Designing a minibinder against a bacterial flavoprotein

The site on this flavoprotein from the Bacteria candidate phyla poses a problem of mixed chemistry. Aromatic and aliphatic side chains sit beside small hydroxyl groups and charged residues along a short stretch of helix and loop. A binder has to cover the nonpolar surface without stranding the polar groups.

Target sequence: MKIAWCITGAEMFLNEVIELIRKIDKEKVEIFLSKSAMEILARYKILEKLEGYKINDEGNTSIFVITKLFSGRFDKIVIAPCSTNTIAKMVHGISDTLVTNIFSQGGKLRIPIYILPSDNQEFIEFSTISGKKHLLFMREIDRENLKKLAKFEGVKIFNNVRELEAALFDQG

Starting binder, 79 residues: SRPRFSDEAIDRFDDLRENTVRRLRRIGADPGESDELLQRIKGEVLEVYLSGDEEGAEARYRAIRAEADEAIEEMAARQ

All structures here are predicted, and every binding outcome is computed from them rather than measured. Each mutant is made from the parent, the best design so far, and compared with it. Replacements are always in the binder, which starts out meeting the target through its N-terminal loop and two helices.

1. K42V, in helix 2, is predicted to disfavor binding. The lysine lies against target I63 and T67, whereas the valine touches target F64. Binder V45 picks up T67, but binder F5 loses its packing on target S71. In this parent, the shorter side chain seems to rearrange contacts at a net cost.

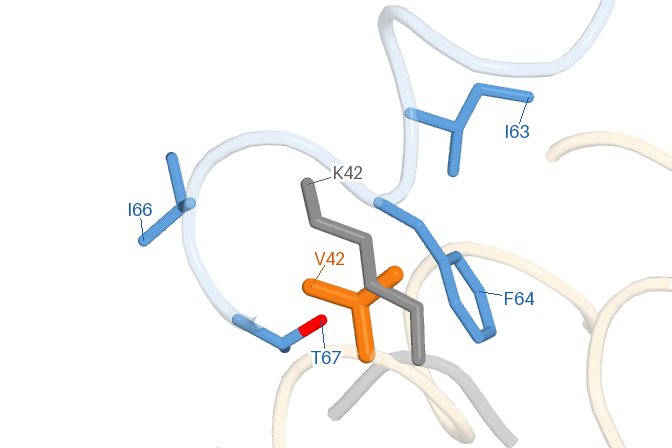
K42V near target I63, F64, I66 and T67, with the old side chain gray, the new one orange and target residues blue. The close-ups each come from a single predicted structure, whose polar contacts are dashed; the description keeps to bonds found in a majority of the models.

2. The predicted binding call for V45L, in helix 2, is a loss. The valine only grazes target T67, and with leucine the complex cannot be modelled reliably. That small gap may not have room for a longer side chain.

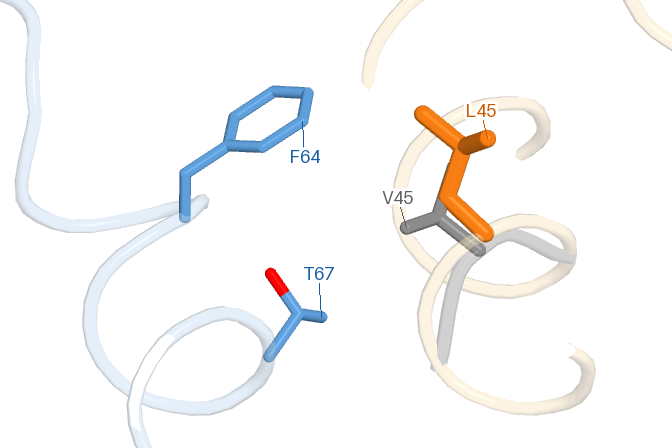
V45L laid onto the parent's pose, near target F64 and T67.

3. F5V, in the N-terminal loop, looks like a worse binder than the parent in the prediction. The phenylalanine rests on target S71, and their backbones share a hydrogen bond. Valine makes no lasting contact and the binder docks differently, so the ring may help position this loop.

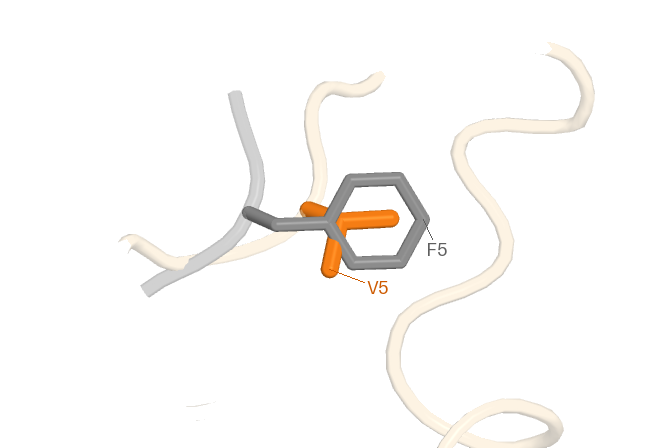
F5V, with the parent laid onto the new pose and no target residue close enough to draw.

4. R4Y, in the same loop, is expected to bind far more weakly than the parent. The arginine lies on target G72, hydrogen-bonds to the backbone of R73 and forms a salt bridge with D75. The mutant has no dependable pose, plausibly because tyrosine lacks the charge and flexible reach these contacts use.

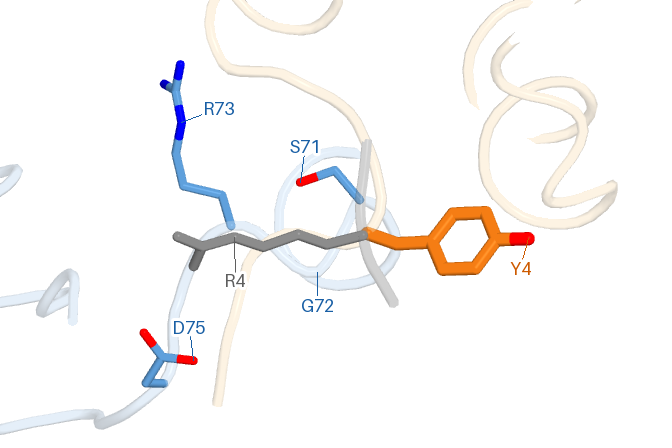
R4Y laid onto the parent's pose, near target S71, G72, R73 and D75.

5. With R17I, in helix 1, the parent remains the better predicted binder. The arginine hydrogen-bonds to the backbone of target N60 and leans on target F64. Isoleucine offers a nonpolar surface but no side-chain hydrogen bond, which may be why its placement is uncertain.

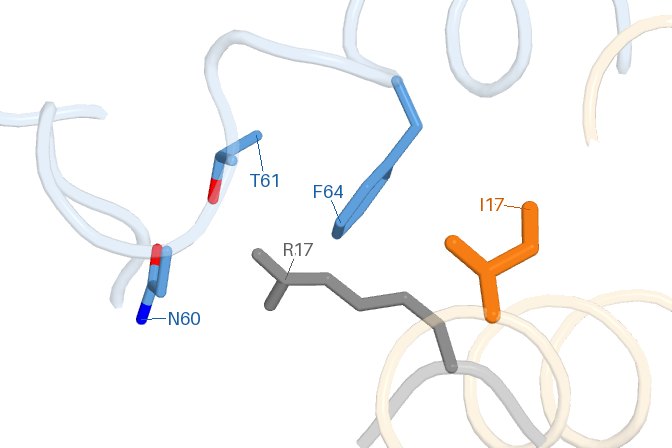
R17I near target N60, T61 and F64.

6. The computed effect of F5S on binding is strongly detrimental. Serine removes the loop's aromatic contact with target S71, and no reliable complex emerges. It fares worse than valine, suggesting that nonpolar bulk helps here in this parent.

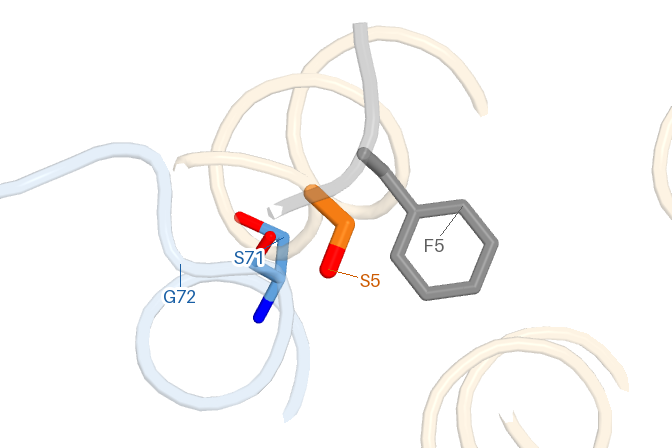
F5S laid onto the parent's pose, near target S71 and G72.

7. R4N+Y49T, in the loop and helix 2, is predicted to disfavor binding. Asparagine keeps none of the arginine's contacts with target G72, R73 and D75. The tyrosine covers target T67, F70 and S71, whereas the threonine meets F64 in an altered pose. Either shortened side chain could be responsible.

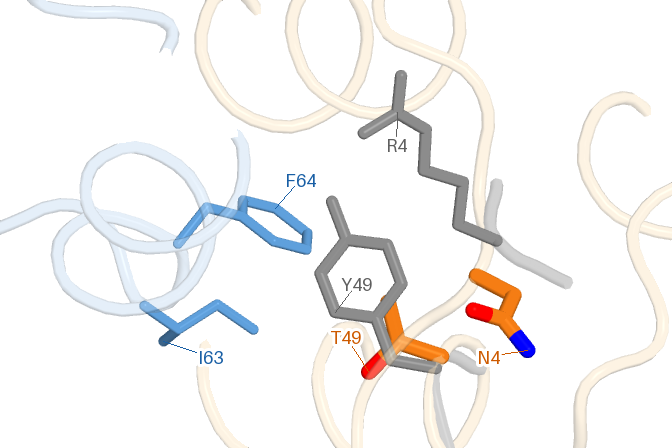
R4N+Y49T near target I63 and F64, with the parent laid onto the new pose.

8. The predicted binding call for R17Q, in helix 1, is a gain. Glutamine stays on target F64 and hydrogen-bonds to target T67 instead of N60. Binder V21 and L38 now reach F64, and V45 reaches T67, while binder F5 lets go of target S71. The shorter polar side chain probably lets both helices settle closer. This mutant becomes the parent.

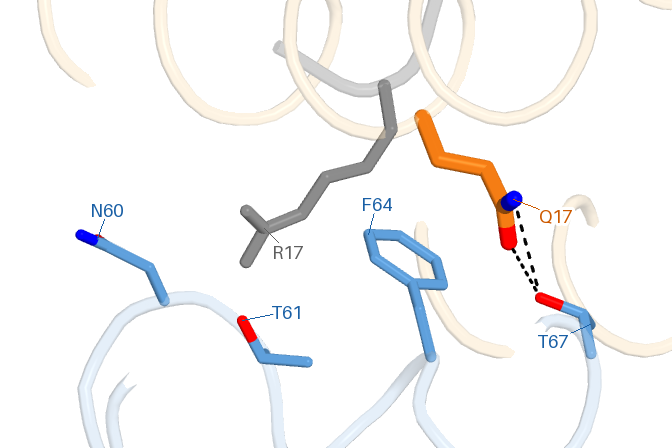
R17Q near target N60, T61, F64 and T67.

9. I10D+D14S, both in helix 1, looks like a far worse binder than the parent in the prediction, with no trustworthy pose. The isoleucine sits against target S71 and R73. Binder D14, though close to the like-charged target E30, forms salt bridges with target K68 and R73. Losing those bridges is a plausible cause, but the replacements are not separated.

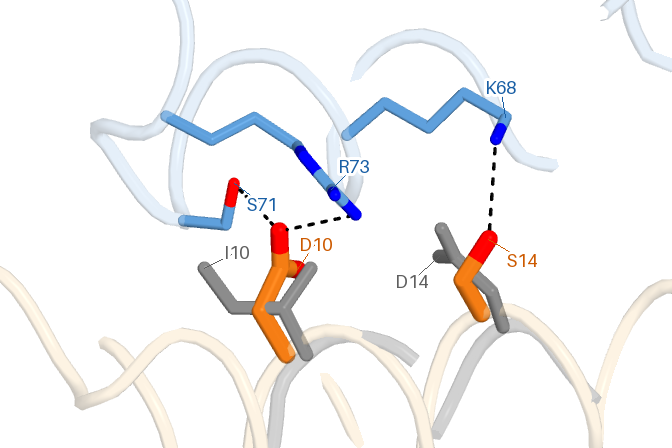
I10D+D14S near target K68, S71 and R73.

10. K42V, now alongside Q17, is expected to bind more strongly than the parent. Here the lysine touches only target F64, while valine touches both F64 and T67. Binder E18 takes up contact with F64 as L38 leaves it, and binder R4 settles against target R73. The reversal from mutant 1 suggests that valine suits the arrangement Q17 creates. K42V is carried forward.

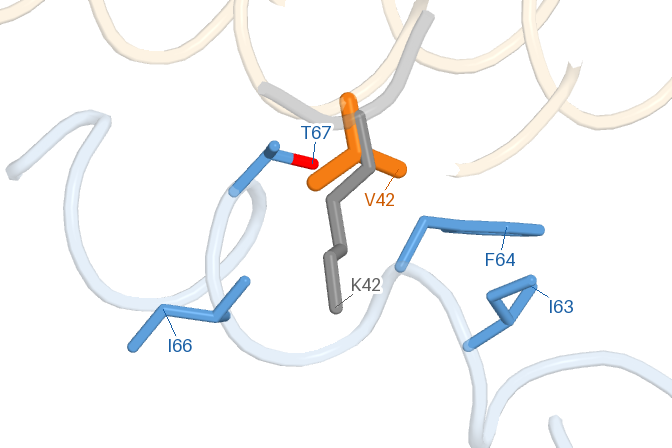
K42V near target I63, F64, I66 and T67.

11. With D7Y, in helix 1, the parent is about matched in predicted binding. The aspartate's salt bridge and backbone hydrogen bond with target R73 give way to tyrosine packing on that arginine. Binder V42 gains target I63, but binder R4 loses packing on G72 and R73, and binder D11 loses its bridge to R73. The new packing may offset these losses. The parent stays.

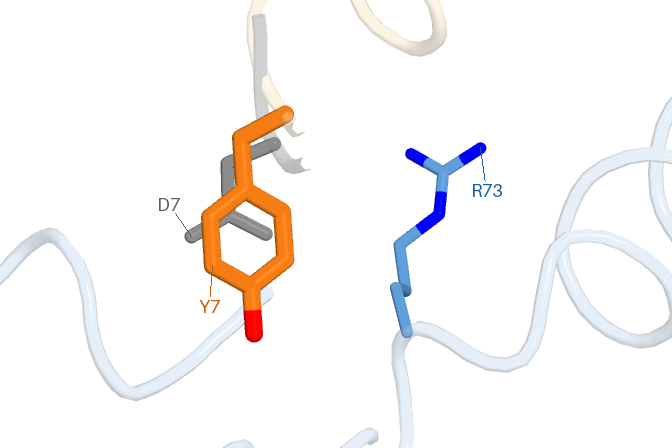
D7Y beside target R73.

12. The computed effect of D11G+L46F is strongly detrimental, and the pose is unresolved. Glycine removes a salt bridge to target R73 and may loosen helix 1. In helix 2, phenylalanine may crowd the spot where leucine fits against target I66, T67 and F70. The two effects cannot be told apart.

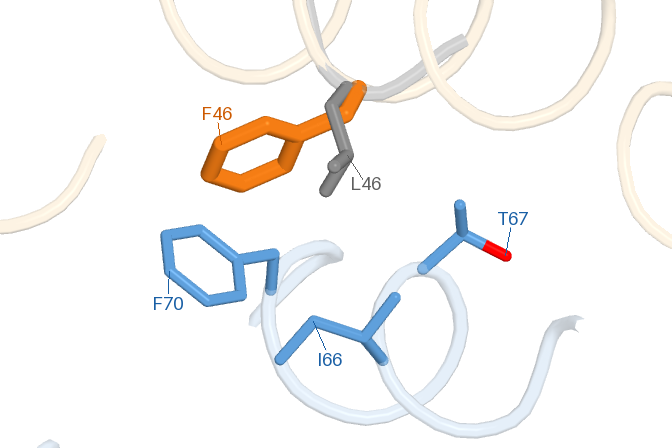
L46F laid onto the parent's pose, near target I66, T67 and F70.

13. R26E+V42L is predicted to disfavor binding. Position 26, in helix 1, has no lasting target contact with either side chain. At 42, leucine touches target I66 instead of F64 and T67, and binder L38 displaces E18 as a contact for F64. Leucine may be too long, although the charge reversal could also contribute.

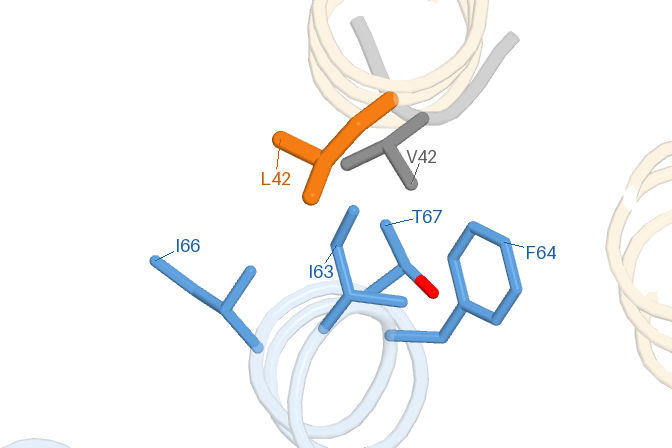
V42L near target I63, F64, I66 and T67.

14. The predicted binding call for E18V, in helix 1, is a large loss. Valine keeps the contact with target F64 but gives up the salt bridge to target K54, and binder R4 slips off target G72. The lost charge may matter, as may valine's poorer fit in a helix.

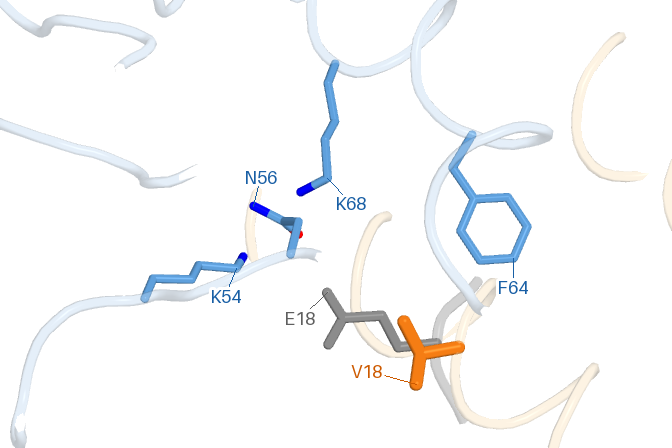
E18V near target K54, N56, F64 and K68.

15. Q17M, in helix 1, looks like a far worse binder than the parent in the prediction, and its docking is uncertain. Glutamine lies on target F64 and T67 and hydrogen-bonds to T67. Methionine is similar in size but lacks the amide. Together with R17I, this points to a need for hydrogen bonding here.

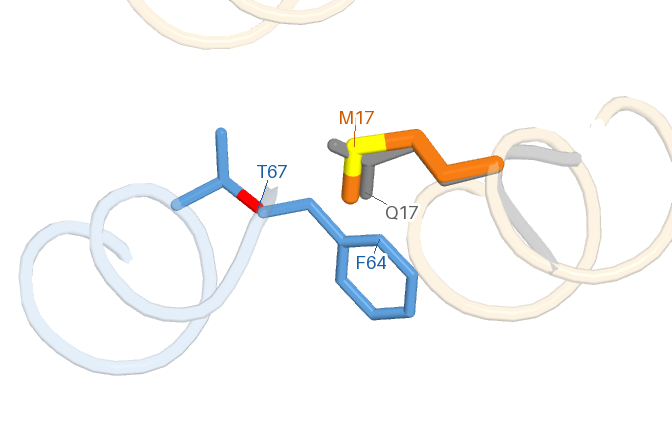
Q17M laid onto the parent's pose, near target F64 and T67.

16. R25K, in helix 1, is expected to bind on par with the parent. The arginine hydrogen-bonds to the backbone of target G59, while lysine holds no steady contact. That bond apparently adds little, and the parent is kept.

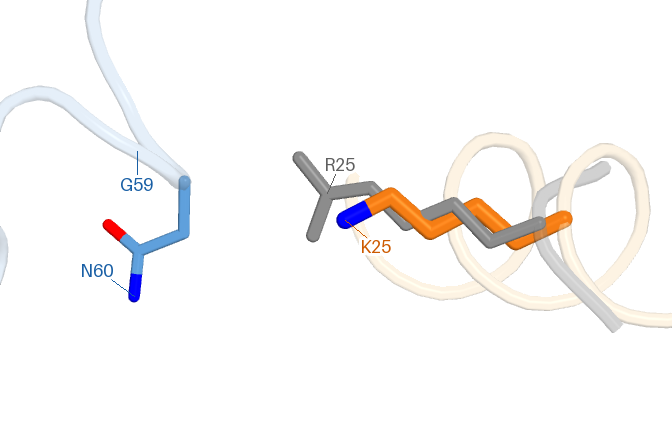
R25K near target G59 and N60.

17. With I10D+D30P, the parent is outperformed in predicted binding. Aspartate at 10, in helix 1, gives up target S71 but stays against R73 and forms a salt bridge with it, as binder D7 and D11 lose theirs. Binder R4 gains a hydrogen bond to the backbone of target G72. Binder position 30 has no steady contact before or after, though proline may stiffen its loop. Neither replacement is isolated, but I10D is evidently tolerated here, with D14 intact. Both are carried forward.

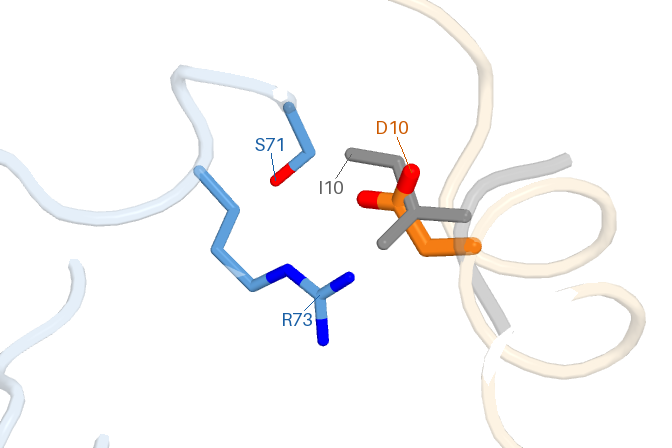
I10D near target S71 and R73.

The best design is mutant 17, which carries I10D+R17Q+D30P+K42V. It is predicted to bind far better than the starting design, with a confidently modelled interface.

Final sequence: SRPRFSDEADDRFDDLQENTVRRLRRIGAPPGESDELLQRIVGEVLEVYLSGDEEGAEARYRAIRAEADEAIEEMAARQ

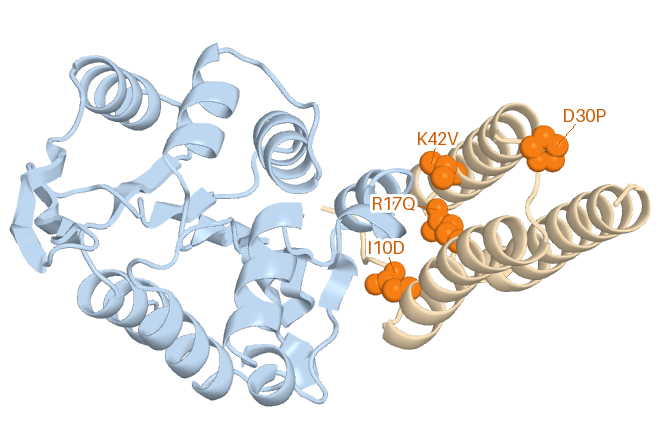
The final complex, with the target pale blue, the binder pale orange and side chains that differ from the start as orange spheres.

The predictions favor compact nonpolar side chains over target F64, I66, T67 and F70, supplied by binder V21, V42, V45, L46 and L50, with Y49 resting on target S71. Among these, binder 17 does best as glutamine, which covers F64 while hydrogen-bonding to T67. Valine at 42 helps only once that glutamine is present.

Around this patch, the predictions favor acidic side chains at binder 10 and 14, facing target R73 and K68, and arginine at 4 against target G72 and R73. Glutamate is preferred to valine at 18, although its bridge to target K54 is absent from the final model. Binder positions 7 and 25 tolerate the changes tried.

The predictions argue against purely nonpolar side chains at 17, tyrosine at 4, leucine at 45 and, in the starting design, smaller residues at 5. Larger side chains at 42 and 46, and the removal of D14 or Y49, also warrant caution, though that evidence comes only from paired replacements.